A loop tryptophan, flanked by a histidine and an arginine, marks the binding site on the bacillithiol system redox-active protein YtxJ from Bacillales. The binder is a helical minibinder of 68 residues. All structures and binding effects described here are computed, not measured.

Target sequence: MVMSKIETEEQFNELLKEDTFLLFKHSVTCPVSAEAFEQYERYILENEQLKTAYLAVQEARPLSNYVAETFDVKHQSPQAILFKSGKPAWNESHWRITYDSLSKAITE

Starting binder: SEELAEALFRLGLAAVRIAKARGNPKPLDRFSEKMMEIEDIEDDEERLRAMLPILEDFFAAGALPKNQ

A model of the two together, with the target as the first chain:
């Protein structure tokens, strides 16, 4: 189980090289994001092979904007984005980020 | 104060969990949208002042029981 906190495009682009990569955009001052982050943490603890990282929007706004603009995924927080072969394959936001929605996206 | 900020955050978190458990998603989407509008406010006091009406609206929209 390895979850990295990232802040730079270089860190993100390195992770994007993986066949499958899950990014979580976390808003550290938002209770909805805190609940979603708990769901995300629970999922990755039970799926340790998943390559994943999170960014804190308040600390890494340029990276957050880079991801939204580069991949044409409208910014949300909290937001989970699943990348496959360097392309966005699925995203979800707010209260809809759950253990189950993450599991379905990753296994289906 | 830091104690007040922590208390408000924890109250908001509890309300989010209650709204999810009740299957009441509309207030949750609006709450998330409003919190996004203030997520970049750096000053703690300013952010707390902006957060208070957002929480009040969330509670009023039925995140908590209304007719207990």
């Amino acid at each position: 189980m390895v979850m990295s906190k990232i802040e730079t495009e270089e860190q993100f682009n390195e992770l994007l090289k993986e066949d499958t990569f899950l990014l979580f955009k976390h808003s550290v001052t938002c209770p909805v994001s805190a609940e979603a982050f708990e769901q995300y943490e629970r999922y990755i603890l039970e799926n340790e092979q998943l390559k994943t990282a999170y960014l804190a929007v308040q600390e890494a706004r340029p990276l957050s904007n880079y991801v939204a603009e580069t991949f044409d995924v409208k910014h949300q927080s909290p937001q989970a984005i699943l990348f496959k072969s360097g392309k966005p394959a699925w995203n979800e936001s707010h209260w809809r980020i759950t253990y189950d929605s993450l599991s379905k996206a990753i296994t289906e | 104060s830091e104690e007040l900020a922590e208390a408000l955050f924890r109250l908001g978190l509890a309300a989010v969990r209650i709204a999810k458990a009740r299957g009441n998603p509309k207030p949750l989407d609006r709450f998330s949208e409003k919190m996004m509008e203030i997520e970049d406010i750096e000053d703690d006091e300013e952010r707390l002042r902006a957060m208070l009406p957002i929480l009040e609206d969330f509670f009023a929209a039925g995140a908590l029981p209304k007719n207990q």

Initially, binder helix 1 lies against target P31, V32, A34, E35 and E38. Helix 2 runs from target W95 toward C30 and Q76, the following loop reaches R61, and helix 3 touches T29 and P31. Each variant is built on and compared with the baseline, the best design so far. Substitutions always refer to the binder.

With E39→Q, predicted binding comes out weaker than for the baseline. The loop glutamate hydrogen-bonds to target S27, H75 and S77 and forms a salt bridge with R61. Glutamine keeps the serine bonds, loses H75 and R61, and trades a backbone bond with Q58 for one with T29. The negative charge therefore seems to matter.

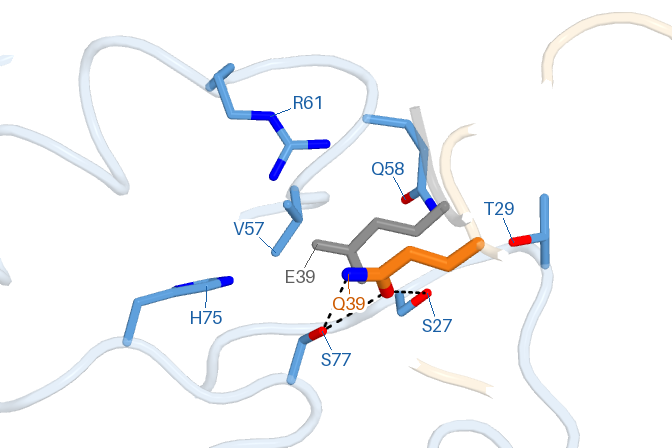
E39→Q near target S27, H75, S77 and R61, with the old side chain gray, the new one orange and target residues blue. Each close-up shows one of several predicted models, with close polar atoms joined by dashes; the text follows the consensus of the predictions, so the two can differ.

With V16→A + M36→F, the modelled binder appears to bind much less tightly. Alanine gives up the packing of valine on target P31, V32 and E35, touching W95 instead. Phenylalanine spreads from target Q76 to H75, S77 and H94, while binder D29 loses its hydrogen bond to W95. Either substitution could be responsible.

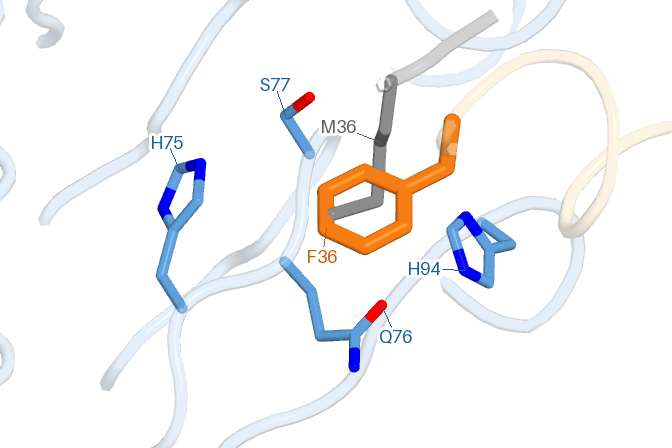
M36→F beside target H75, Q76, S77 and H94.

In silico, P25→E should raise affinity. Both residues pack on target W95, so the contacts do not explain the gain. Removing proline, which lacks a backbone amide hydrogen, may let the start of helix 2 settle more favorably. This variant becomes the baseline.

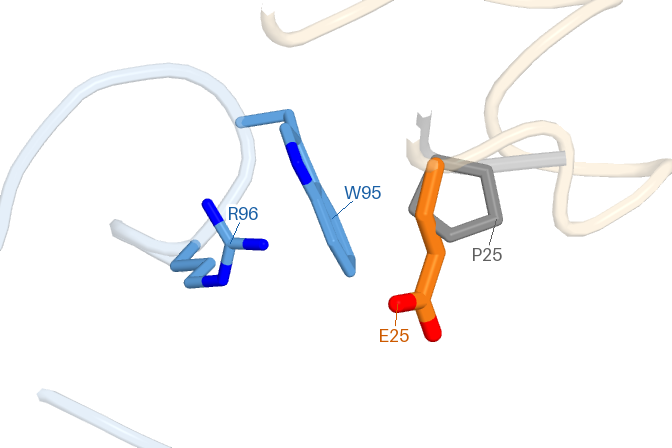
P25→E beside target W95 and R96.

M35→F is predicted to impair binding. The helix 2 methionine packs on target C30. Phenylalanine also reaches P31, but binder M51 loses its own contact there, suggesting that the rigid ring displaces a neighbor.

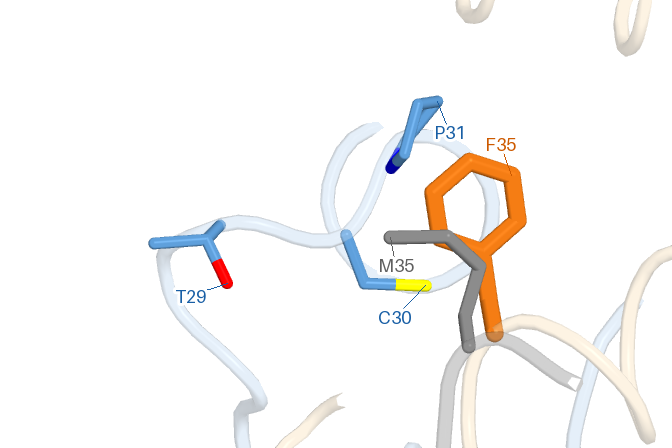
M35→F beside target T29, C30 and P31.

Following L13→K, computed binding is essentially unaltered. Lysine retains the helix 1 packing on target A34 and E35 and adds a salt bridge to E38. Losses elsewhere, including binder V16 on target P31 and binder E39 with target H75, may cancel the benefit. Leucine stays.

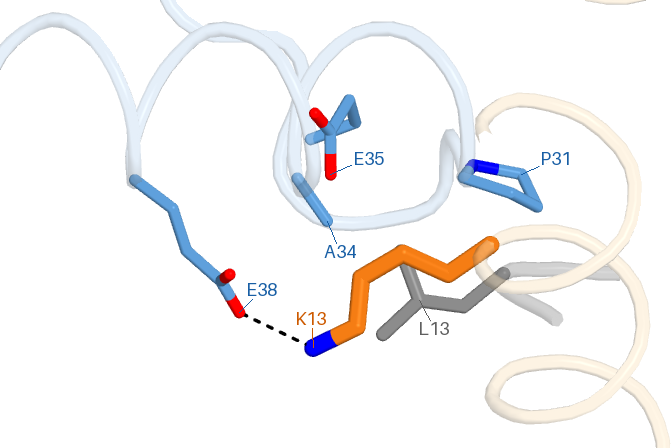
L13→K beside target A34, E35 and E38.

Against the baseline, E25→W is predicted to be equivalent. Tryptophan packs on target W95 as glutamate does, and the two differ so much that the earlier gain plausibly came from losing proline. Glutamate is retained.

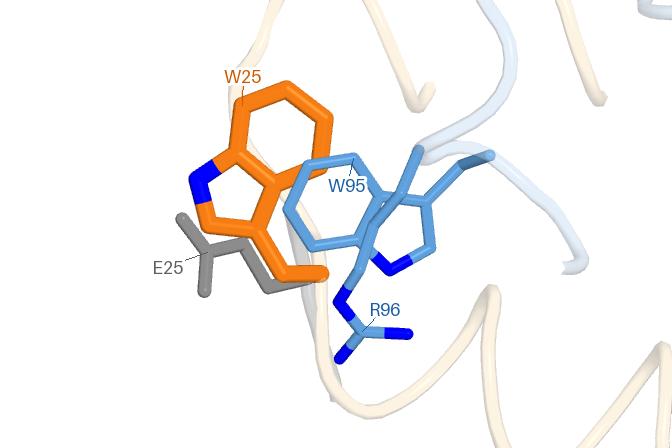
E25→W beside target W95 and R96.

With R47→N, predicted binding comes out about equal to the baseline. The helix 3 arginine rests on target T29, which the shorter asparagine only grazes. That contact seems to contribute little, and the baseline stands.

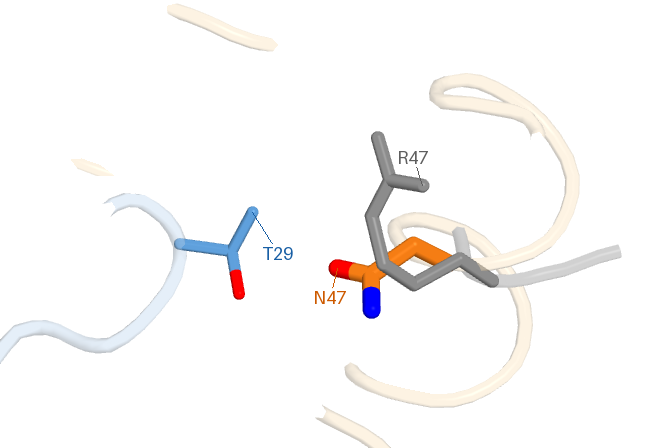
R47→N beside target T29.

With D29→Y + E33→S, the modelled binder appears to bind less tightly. The helix 2 aspartate hydrogen-bonds to target W95 and pairs with R96, whereas tyrosine merely packs on H94 and W95. Neither residue at binder position 33 makes lasting contact, so the lost polar bonds are the likelier cause.

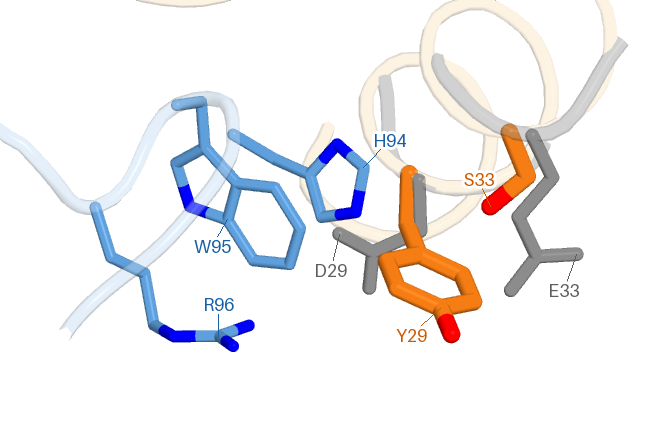
D29→Y + E33→S, with target H94, W95 and R96.

In silico, V16→I + D29→L should lower affinity sharply. Isoleucine keeps the contacts of valine with target P31, V32 and E35. Leucine lies against target W95 but can neither accept its hydrogen bond nor pair with R96. This again implicates the aspartate, although crowding by isoleucine is not excluded.

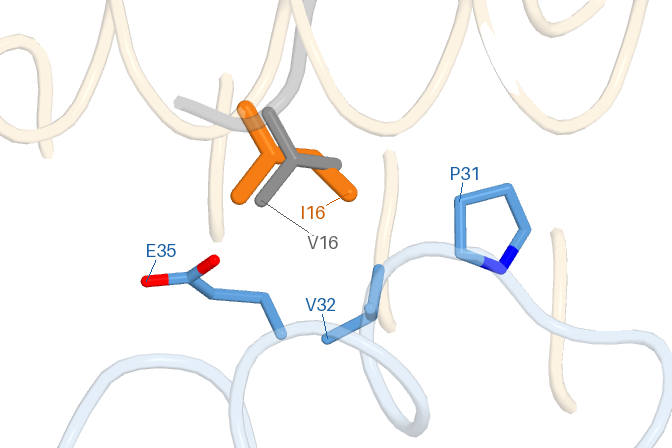
V16→I beside target P31, V32 and E35.

L28→M + S32→E + E33→L is predicted to impair binding severely. In the baseline, binder L28 packs on target W95 and binder S32 on H94. The variant cannot be placed reliably on the target, so its contacts are unknown and no single substitution can be blamed.

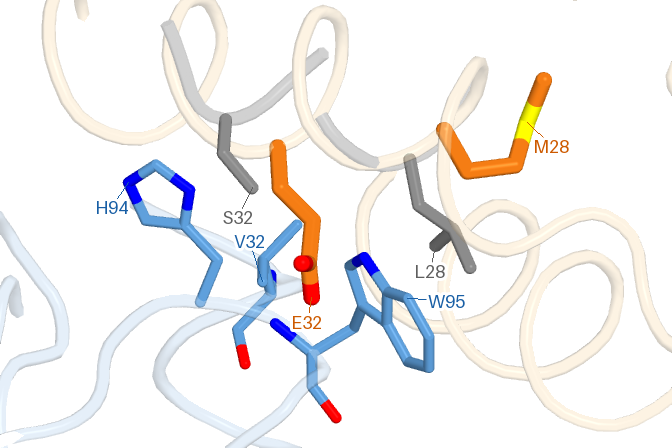
S32→E and L28→M, with the variant overlaid on the earlier design's pose, near target V32, H94 and W95.

Following D29→Y alone, computed binding is greatly reduced. Tyrosine again replaces the bonds to target W95 and R96 with packing on H94 and W95, and a new hydrogen bond from binder S32 to H94 does not compensate. This isolates the value of the aspartate. The contacts leave unexplained why the loss is milder alongside E33→S.

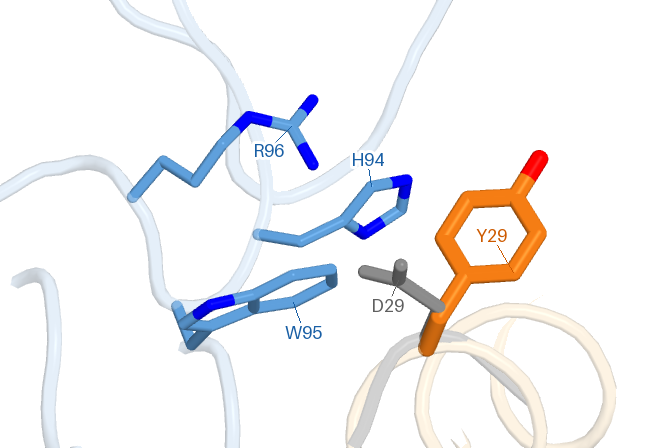
D29→Y beside target H94, W95 and R96.

Against the baseline, E25→I + S32→Y + R47→G is predicted to be far worse. Isoleucine still touches target W95, while glycine abandons T29. Tyrosine hydrogen-bonds to target Q76 and packs on P78 and H94, but binder D29 loses its R96 salt bridge and binder M51 leaves P31. The large ring may shift helix 2, though glycine could also loosen helix 3.

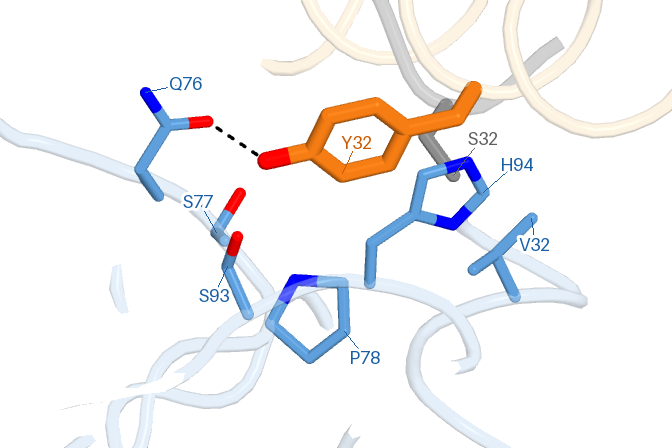
S32→Y among target V32, Q76, P78 and H94.

With K20→M + M36→Q, predicted binding comes out stronger than for the baseline. Methionine at 20 keeps the packing of lysine on target E35 and W95, without the E35 salt bridge. At 36, where methionine only packed on target H75 and Q76, glutamine hydrogen-bonds to Q76, H94 and the S77 backbone. Binder E25 also gains a salt bridge to target R96. An amide seems well suited to this polar patch, but the substitutions are not tested separately. Both enter the baseline.

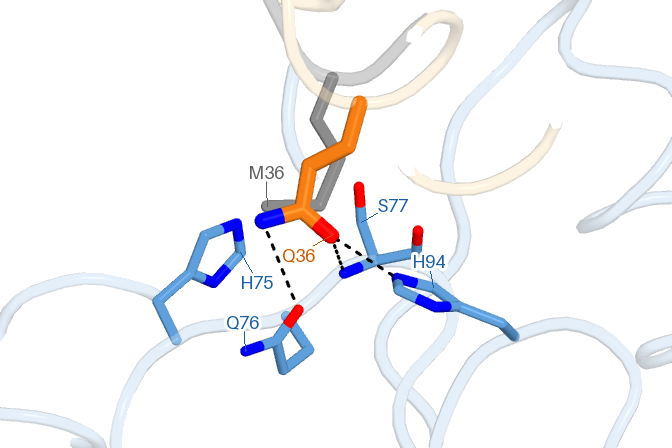
M36→Q among target H75, Q76, S77 and H94.

With E42→K + L48→A + P65→L, the modelled binder appears to bind more tightly. Loop positions 42 and 65 make no lasting contact before or after, and alanine drops the contact of leucine with target T29. Elsewhere, binder F9 gains target C30, R47 gains T29, and E39 bonds to S27 in place of H75, while binder V16 leaves P31 and D44 leaves T29. These shifts offer no clear explanation, and the effect may be indirect. All three substitutions are carried forward.

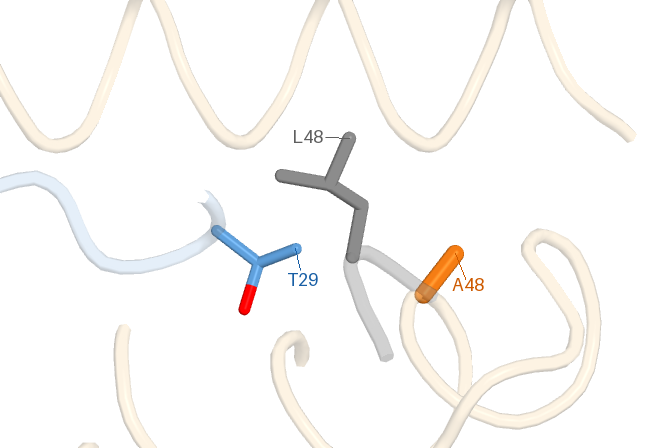
L48→A beside target T29.

In silico, E25→W + M51→Q should lower affinity sharply. Tryptophan stays on target W95 but forfeits the salt bridge that glutamate now makes with R96. Glutamine leaves target P31 and only brushes T29, and binder Q36 loses its bond to Q76. The earlier neutrality of E25→W casts suspicion on the loss of the nonpolar methionine, but that baseline had no salt bridge at 25 to lose.

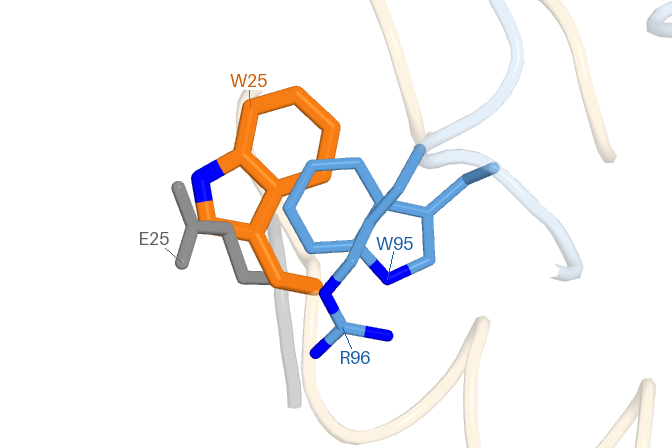
E25→W beside target W95 and R96.

S32→M + R47→Y is predicted to impair binding severely. Methionine extends the contacts of serine with target V32 and H94 to C30 and P78, and tyrosine adds hydrogen bonds to T29, where arginine only packed. However, binder L13 leaves target A34 and binder V16 leaves E35. The added bulk may pry helix 1 away, with either substitution a possible cause.

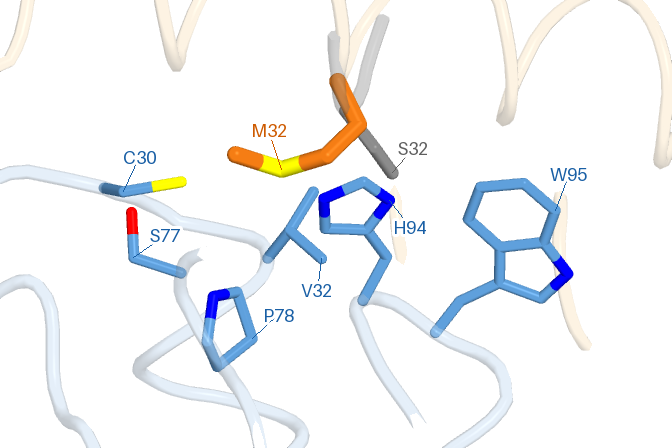
S32→M among target C30, V32, P78 and H94.

The best design overall carries K20→M + P25→E + M36→Q + E42→K + L48→A + P65→L. Its interface is modelled with confidence, and it is predicted to bind far better than the starting binder.

Final binder: SEELAEALFRLGLAAVRIAMARGNEKPLDRFSEKMQEIEDIKDDEERARAMLPILEDFFAAGALLKNQ

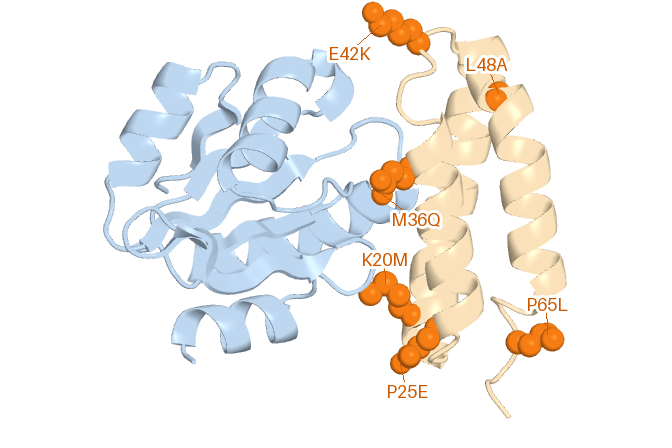
The final complex, with the target pale blue, the binder pale orange and side chains that differ from the start as orange spheres.

For this target, the predictions favor two acidic anchors on the binder: D29 facing target W95 and R96, and E39 facing the target serines and R61. Between them, they favor glutamine at 36, introduced together with methionine at 20, and a small residue at 32, although larger ones are tried only in combination. Binder F9, L13, V16, F31, M35 and M51 supply nonpolar cover for the target stretch from T29 to E35, while binder R17 and D40, never varied, pair with charges on the target. Glutamate at 25 is preferred to proline, and positions 13 and 47 tolerate lysine and asparagine, respectively. The predictions argue against neutralizing either anchor, placing phenylalanine at 35, or adding bulk merely to gain contacts, which here often comes at the expense of existing ones.